# Nanobody design against a Paraburkholderia carboxypeptidase-like regulatory domain-containing protein

Target sequence: MNKYPLVLEFVGRTDAGNDYLADVPVTISDSHGKDLLSTKSDGPFMLVSLPHGRYVVTATYNGNTRHREVNITGTMHAHEIFAWPM

Starting nanobody, numbered sequentially along the chain: QVQLQESGGGLVQAGGSLRLSCAVSGSISGINETGWYRQAPGKQREFVASILRLGITVYRDSVKGRFTISRDNAKNTVYLQMNSLKPEDTAVYYCNAEVRPSPGSPEYVDYWGQGTQVTVSS

Computed backbone of the complex, before any changes:
């Protein structure tokens, strides 16, 4: 966990709390829209190593697409949570 | 709470243009992303375009080069300029805002407009 600058988490929101999601399609692109990584998550967490820079992370669940702007620096770890209503 | 009101839909011939507007009101300071989805009858709702908090724009591949999203912060309004329209663009277009209630919050809340019909005749 600690050697990865970016952690992605995928949850569904229910009345009873959060359900963890798997097999979520994820794309990471640079700030110009060039796709750098396109995959599905294995489980509810995805650990990402990326060079310093600005990125957009895109994740889709049940037709609802969410984007996160992330800035990868040498001094910070980012944790981005994608949550969808279920 | 955030309220969204779409306008600008209508009937247009293929090759034509429309400009959709989404007026955003309420507690707007936590908006992370404002954008457009569309849904044709019998199909799953799909992402079209959005503008992120810091101004990065994102587009569905099939609309890149034809659609342009923009924001007027003074009017709290997001626009979708749709050029070179095709019959395949026919759908109800929904404005969506994703809101993070506080800067460090892991939680996000979606708000949706009521939709505006876009019909492109061949």
């Amino acid at each position: 966990m600690n050697k990865y600058p970016l952690v992605l988490e995928f949850v569904g929101r229910t009345d009873a709390g959060n359900d963890y999601l798997a097999d979520v399609p994820v794309t990471i692109s640079d700030s110009h829209g060039k796709d750098l990584l396109s995959t599905k998550s294995d489980g509810p967490f995805m650990l990402v190593s990326l060079p310093h820079g600005r990125y957009v992370v895109t994740a889709t669940y049940n037709g609802n697409t969410r984007h996160r702007e992330v800035n990868i620096t040498g001094t910070m770890h980012a944790h981005e949570i994608f949550a969808w209503p279920m | 709470q955030v309220q969204l009101q779409e306008s600008g839909g209508g009937l247009v011939q293929a090759g034509g243009s429309l400009r959709l507007s989404c007026a955003v009101s309420g507690s707007i300071s936590g908006i992370n992303e404002t954008g457009w989805y569309r849904q044709a009858p019998g199909k799953q709702r799909e992402f079209v375009a959005s503008i992120l908090r810091l101004g990065i724009t994102v587009y569905r591949d099939s609309v890149k080069g034809r659609f342009t999203i923009s924001r007027d912060n003074a009017k709290n309004t997001v626009y979708l300029q749709m050029n070179s329209l095709k019959p395949e663009d026919t759908a109800v277009y929904y404005c969506n805002a994703e809101v993070r209630p506080s800067p460090g919050s892991p939680e996000y809340v979606d708000y949706w407009g009521q939709g505006t019909q876009v019909t492109v005749s061949s």

All structures and outcomes here come from computation, and none was measured in an experiment.

## 1. L54V

The L54V variant is about as likely to bind as the starting design, by the model, and is not kept. In the binder's CDR2 loop, Leu54 rests against target Glu69 and hydrogen-bonds to it through the backbone. Valine loses the bond but keeps the side-chain contact, apparently at little cost.

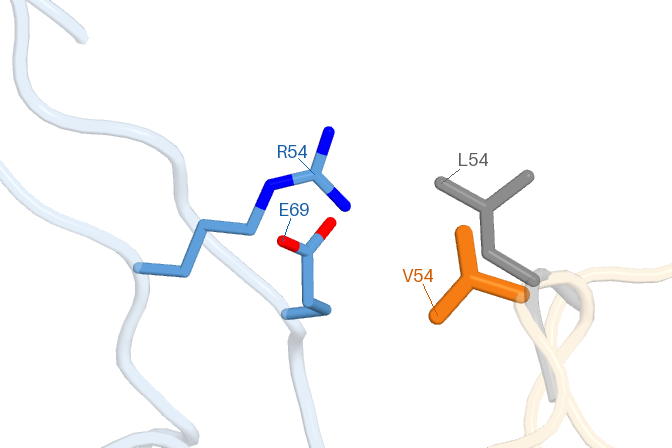
L54V near target Arg54 and Glu69, with the old side chain gray, the new one orange and target residues blue. The close-ups each come from a single predicted structure, whose polar contacts are dashed; only those that persist from model to model count as bonds in the text.

## 2. R53Y + P106A

R53Y + P106A leaves the predicted chance of binding essentially unchanged, so the starting design stays. Arg53 in CDR2 only grazes target Glu69, and tyrosine finds no lasting partner. In CDR3, alanine lies against target Ile81 as Pro106 does, suggesting that a small nonpolar residue suffices in this pose.

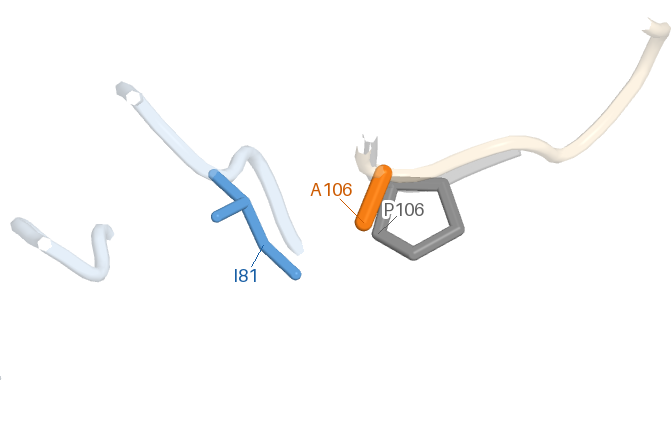
P106A beside target Ile81.

## 3. N32A + L54T

With N32A + L54T, the model finds binding more likely, and this becomes the best design so far. Asn32 in CDR1 brushes target His67 and Arg68, whereas alanine makes no steady contact. Thr54 touches and hydrogen-bonds to target Glu69. Threonine resembles valine but carries a hydroxyl, which suits a carboxylate neighbor, although either mutation could account for the gain.

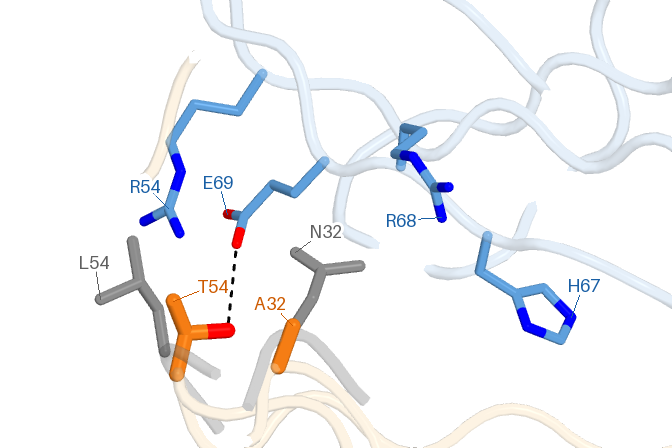
L54T and N32A with target Arg54, His67, Arg68 and Glu69.

## 4. S50I + D110E

S50I + D110E makes no real difference to predicted binding and is set aside. Isoleucine in CDR2 presses on target His67, which Ser50 hardly reaches, while glutamate preserves the salt bridge from CDR3's Asp110 to target Arg66. However, binder Glu33 loses some contact with target His67 and approaches the like-charged target Glu69, so gains and losses may cancel.

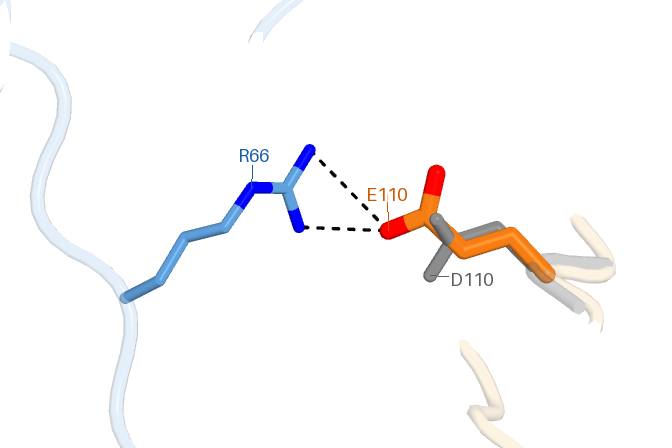
D110E beside target Arg66, with the old binder laid onto the new pose.

## 5. P101A

P101A alone makes the binder more likely to bind, by the model, and is carried forward. Neither proline nor alanine at this CDR3 position has a steady target contact. Elsewhere, binder Tyr108 now meets target Glu80, and the backbone of binder Thr54 hydrogen-bonds to target Glu69. Proline restricts backbone geometry, so removing it may let the loop settle more comfortably.

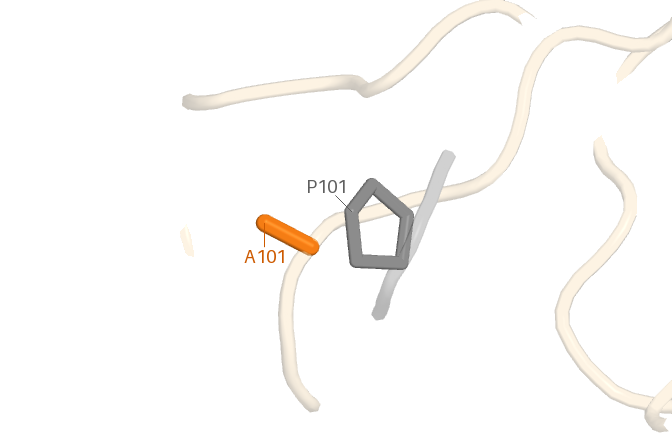
P101A, with no target residue close enough to be drawn.

## 6. L52G + P106R

The L52G + P106R variant is predicted to be far less likely to bind than the best design so far, and is dropped. Leu52 in CDR2 covers target Val56, His67 and Glu69, but glycine, lacking a side chain, only skims His67. Pro106 by now lies against target His79 and Ile81, with a backbone-to-backbone hydrogen bond to Ile81. Arginine touches both and hydrogen-bonds to His79, but loses the backbone bond. Either loss could be responsible.

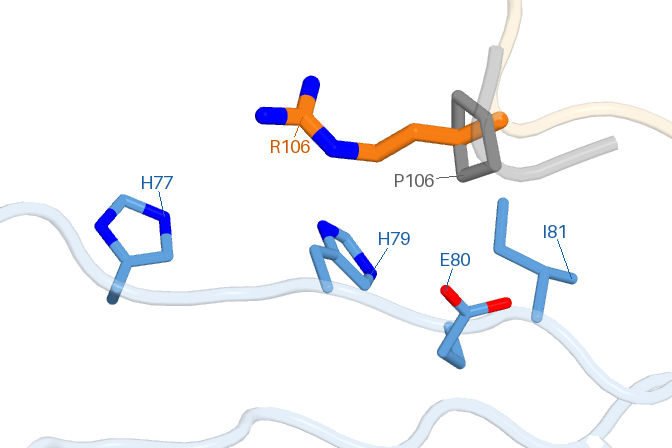
P106R with target His77, His79, Glu80 and Ile81.

## 7. R53K + P106L

R53K + P106L lowers the modelled likelihood of binding and is not kept. Lys53 retains the backbone hydrogen bond to target Glu69, without arginine's close approach to positively charged target Arg54. Leu106 still touches target Ile81 but loses the backbone bond and the contact with target His79. Binder Glu107 and Tyr108 also shed contacts, hinting that proline helps seat this stretch of CDR3.

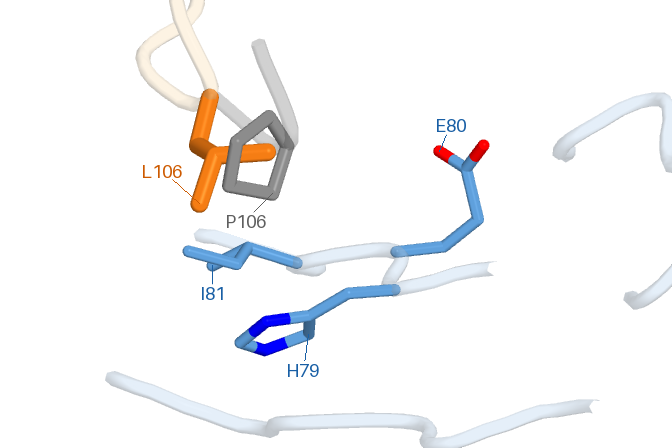
P106L with target His79, Glu80 and Ile81.

## 8. L52H + E107D

Binding becomes more likely with L52H + E107D, according to the model, and both mutations are adopted. His52 keeps leucine's contacts with target His67 and Glu69, though not Val56. In CDR3, Asp107 stays against target Ile81 and adds a salt bridge to target Arg13.

The pose also shifts. Binder Glu33 leaves target His67 to pair with target Arg66, and framework Tyr37 and Phe47 reach target Pro85 and Asn64, respectively. The new charge pairs plausibly help, but the mutations' separate shares are unknown.

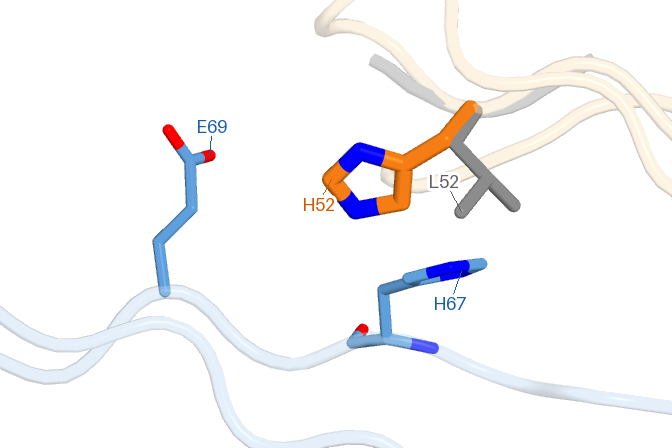
L52H with target His67 and Glu69, the old binder laid onto the new pose.

## 9. V58D + N96Y

V58D + N96Y is more likely to bind, by the model, and becomes the best design so far. Yet both positions lose direct contact. Val58 in CDR2 rests on target Thr65, while aspartate only grazes Thr65 and His67. Asn96 in CDR3 hydrogen-bonds to target Arg66, while tyrosine just brushes Asn64 and Arg66. The benefit may be indirect, since binder Tyr37 now leans on target Asn64 and binder Phe47 on target Gly63.

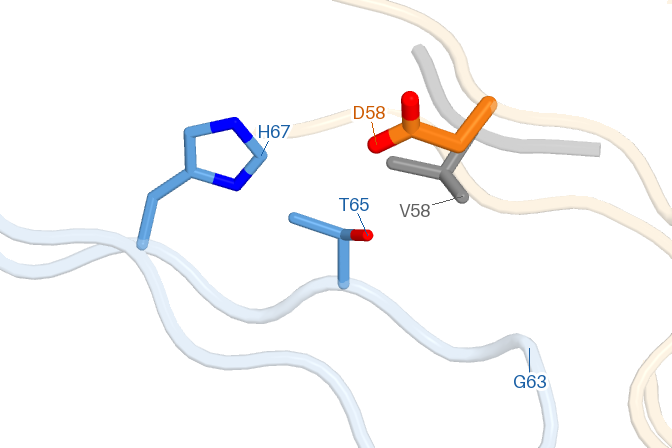
V58D with target Gly63, Thr65 and His67.

## 10. D58Q + D107W

The model rates D58Q + D107W less likely to bind, so it is discarded. Gln58 touches target Thr65 and hydrogen-bonds to its backbone. Trp107 lies against target Asn18 and Ile81 but, being uncharged, cannot keep the salt bridge to target Arg13. Binder Tyr37 also loses its packing against target Asn64. The added contacts seem not to repay these losses.

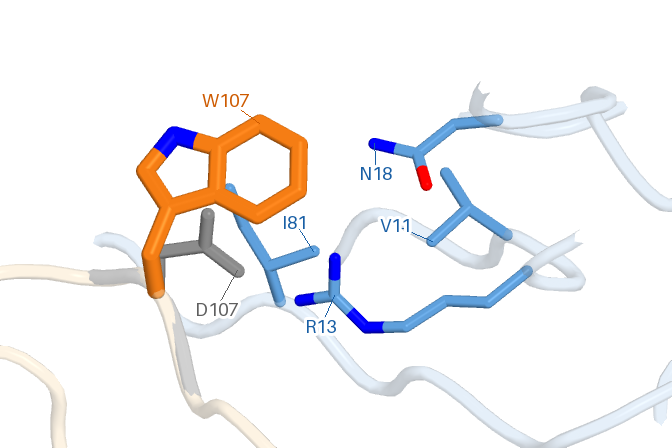
D107W with target Val11, Arg13, Asn18 and Ile81.

## 11. T54I + Y96N

T54I + Y96N is about as likely to bind as the best design so far, by the model, and does not replace it. Ile54 sits against target Glu69, which Thr54 now scarcely reaches, and Asn96 restores the hydrogen bond to target Arg66. Binder Asp58 engages target Thr65 and His67, but the framework packing gained in variant 9 disappears. This looks like an even trade.

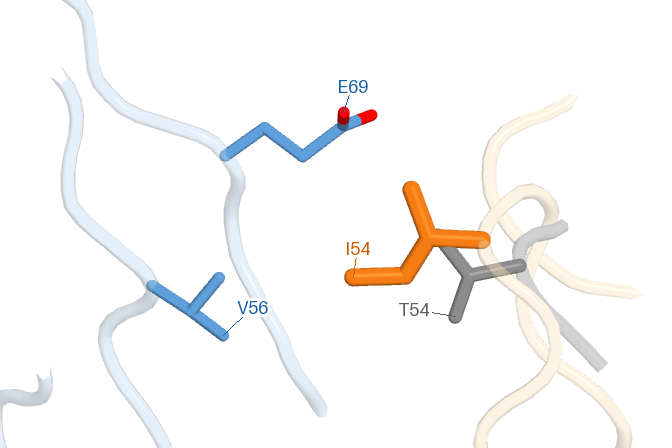
T54I with target Val56 and Glu69.

## 12. T54V + E98D

Predicted binding becomes far less likely with T54V + E98D, and the pair is dropped. Valine, like Thr54, only brushes target Glu69. In CDR3, Asp98 keeps glutamate's salt bridges to target Arg66 and Arg68, while binder Tyr37 and Phe47 lose packing against target Asn64 and Gly63. Variant 11 tolerates that same loss, so the contacts do not explain so large a fall.

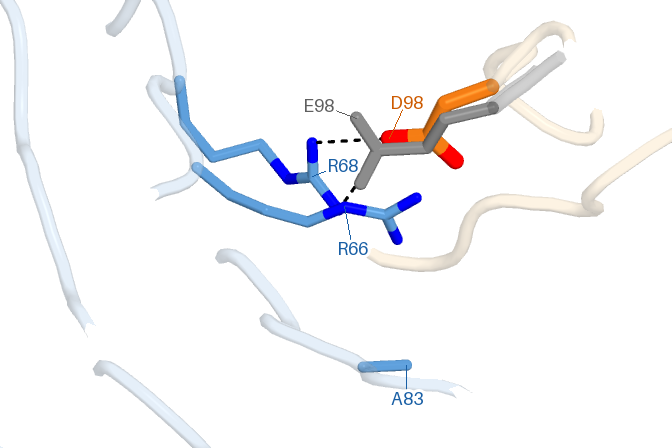
E98D with target Arg66, Arg68 and Ala83.

## 13. E98K + R100Y

E98K + R100Y is far less likely to bind, by the model, and is rejected. The variant cannot be placed reliably on the target, so its contacts are unknown. In the best design so far, Glu98 pairs with target Arg66 and Arg68, and its CDR3 neighbor Arg100 with target Glu80. Lysine would bring positive charge to those arginines and tyrosine would remove the partner of Glu80, probably spoiling the charge match.

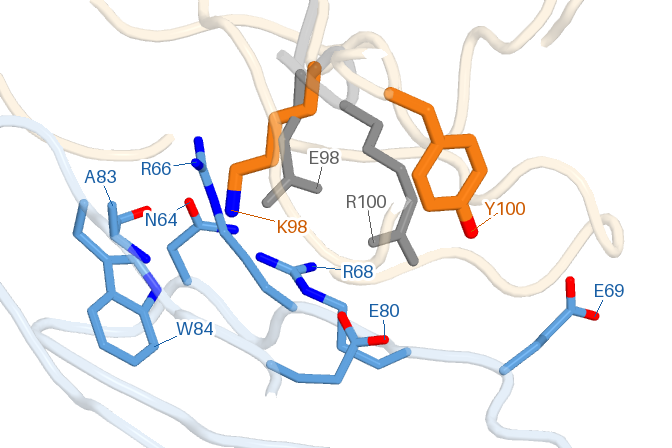
E98K and R100Y laid onto the earlier design's pose, near target Arg66, Arg68 and Glu80.

## 14. D107E + D110K

D107E + D110K sharply reduces the modelled chance of binding and is not kept. Glu107 preserves the salt bridge to target Arg13 and the contact with target Ile81. Lys110, however, replaces a salt bridge to target Arg66 with a like charge beside it. The pose shifts, and binder Tyr37 lets go of target Asn64 and Pro85. Repulsion is a likely cause, though Glu107 may contribute.

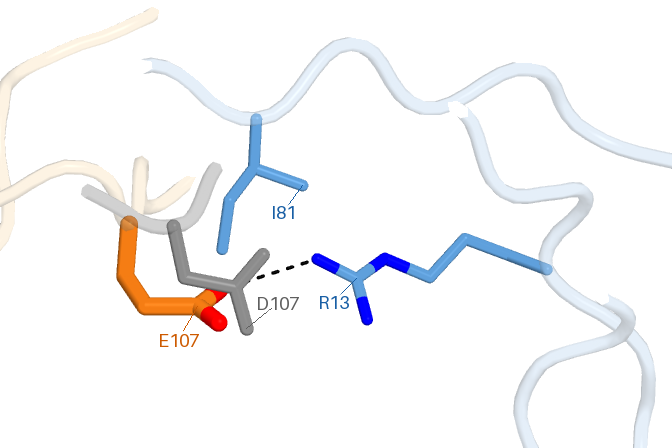
D107E with target Arg13 and Ile81.

## 15. I56V + E98D

The I56V + E98D variant is less likely to bind, by the model, and is set aside. Ile56 in CDR2 rests on target His67, which the smaller valine hardly reaches. Asp98 again pairs with target Arg66 and Arg68. Both variants containing E98D fare worse, which suggests that glutamate's extra methylene gives better geometry, although neither isolates the mutation.

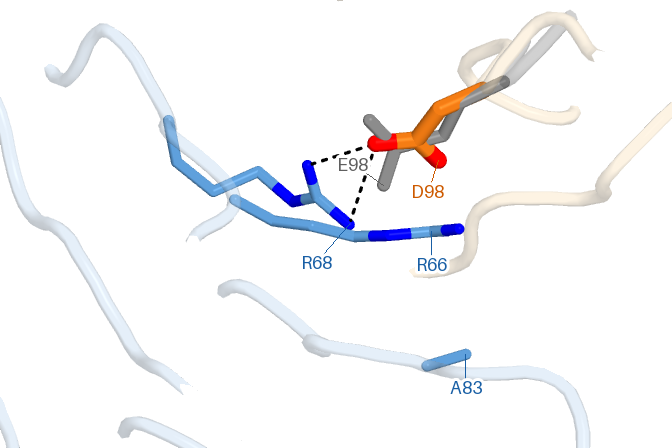
E98D beside target Arg66, Arg68 and Ala83.

## 16. I56P

I56P leaves the predicted likelihood of binding about where it was, so Ile56 stays. Proline, like valine, only skims target His67. That contact therefore seems dispensable, which points further toward E98D as the problem in variant 15.

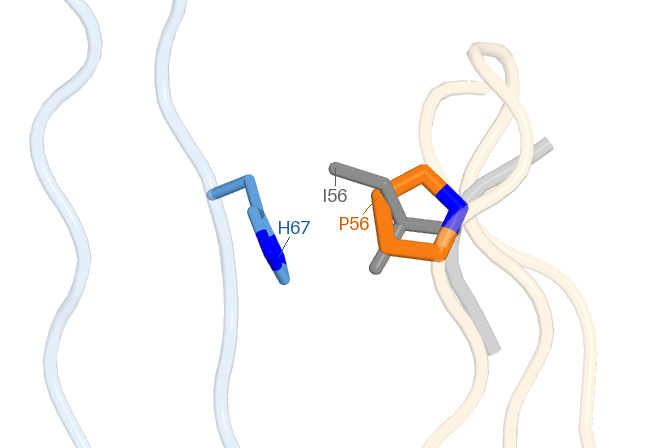
I56P beside target His67.

## 17. A101P + D107E

With A101P + D107E, the model finds binding less likely, and neither mutation is kept. Position 101 still has no steady target contact, and Glu107 keeps both the salt bridge to target Arg13 and the contact with target Ile81. No lost contact explains the decline. Restoring proline undoes the gain of variant 5 and may constrain the loop again, though a cost from glutamate cannot be excluded.

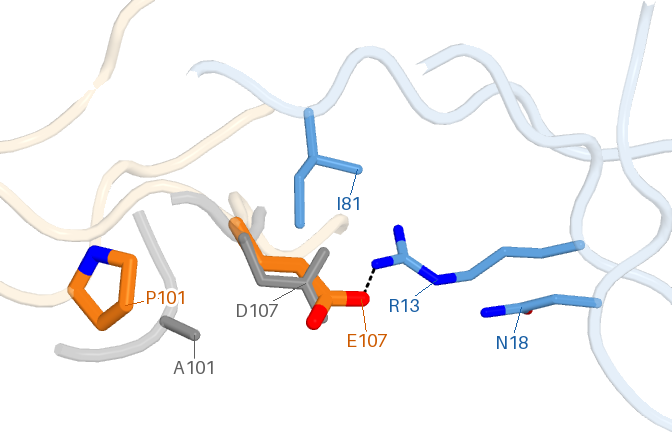
D107E and A101P with target Arg13, Asn18 and Ile81.

## What this target wants from a binder

The best design overall is variant 9, which carries N32A + L52H + L54T + V58D + N96Y + P101A + E107D. By the model, it is far more likely to bind than the starting design, and its interface is predicted with confidence.

Final sequence: QVQLQESGGGLVQAGGSLRLSCAVSGSISGIAETGWYRQAPGKQREFVASIHRTGITDYRDSVKGRFTISRDNAKNTVYLQMNSLKPEDTAVYYCYAEVRASPGSPDYVDYWGQGTQVTVSS

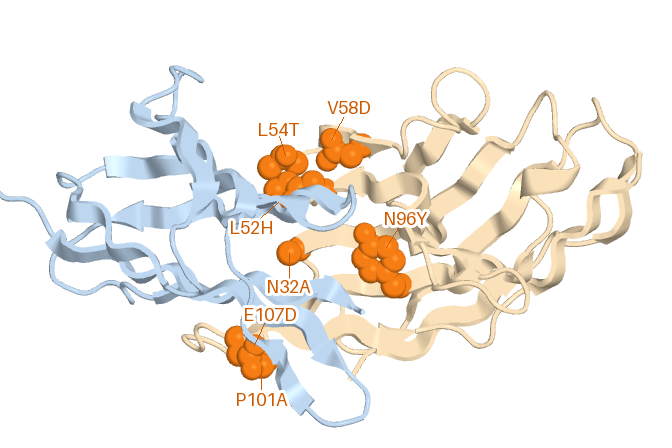
The final complex, with the target pale blue, the binder pale orange and side chains that differ from the start as orange spheres.

Above all, the predictions favor matched charges. Acidic binder residues face the target's arginines: Glu33, Glu98 and Asp110 pair with Arg66, Glu98 also with Arg68, and Asp107 with Arg13. Binder Arg53 and Arg100 pair with target Glu69 and Glu80, respectively. Length may matter too, with glutamate favored at binder position 98 and, more tentatively, aspartate at 107.

Ring-shaped side chains supply much of the modelled packing. Binder His52 covers target His67 and Glu69, while framework Tyr37, Phe47 and Trp112 together cover target Gly63, Asn64 and Pro85. Binder Pro106 lies along target His79 and Ile81, and binder Tyr108 touches target Arg13, Arg68 and Glu80. Away from direct contact, alanine is favored over proline at binder position 101, while positions 54 and 56 appear more forgiving.

The predictions argue against lysine at binder positions 98 or 110, glycine at 52, bulky residues at 106 and loss of the acid at 107. Each was tried only alongside another mutation, so these warnings are inferences.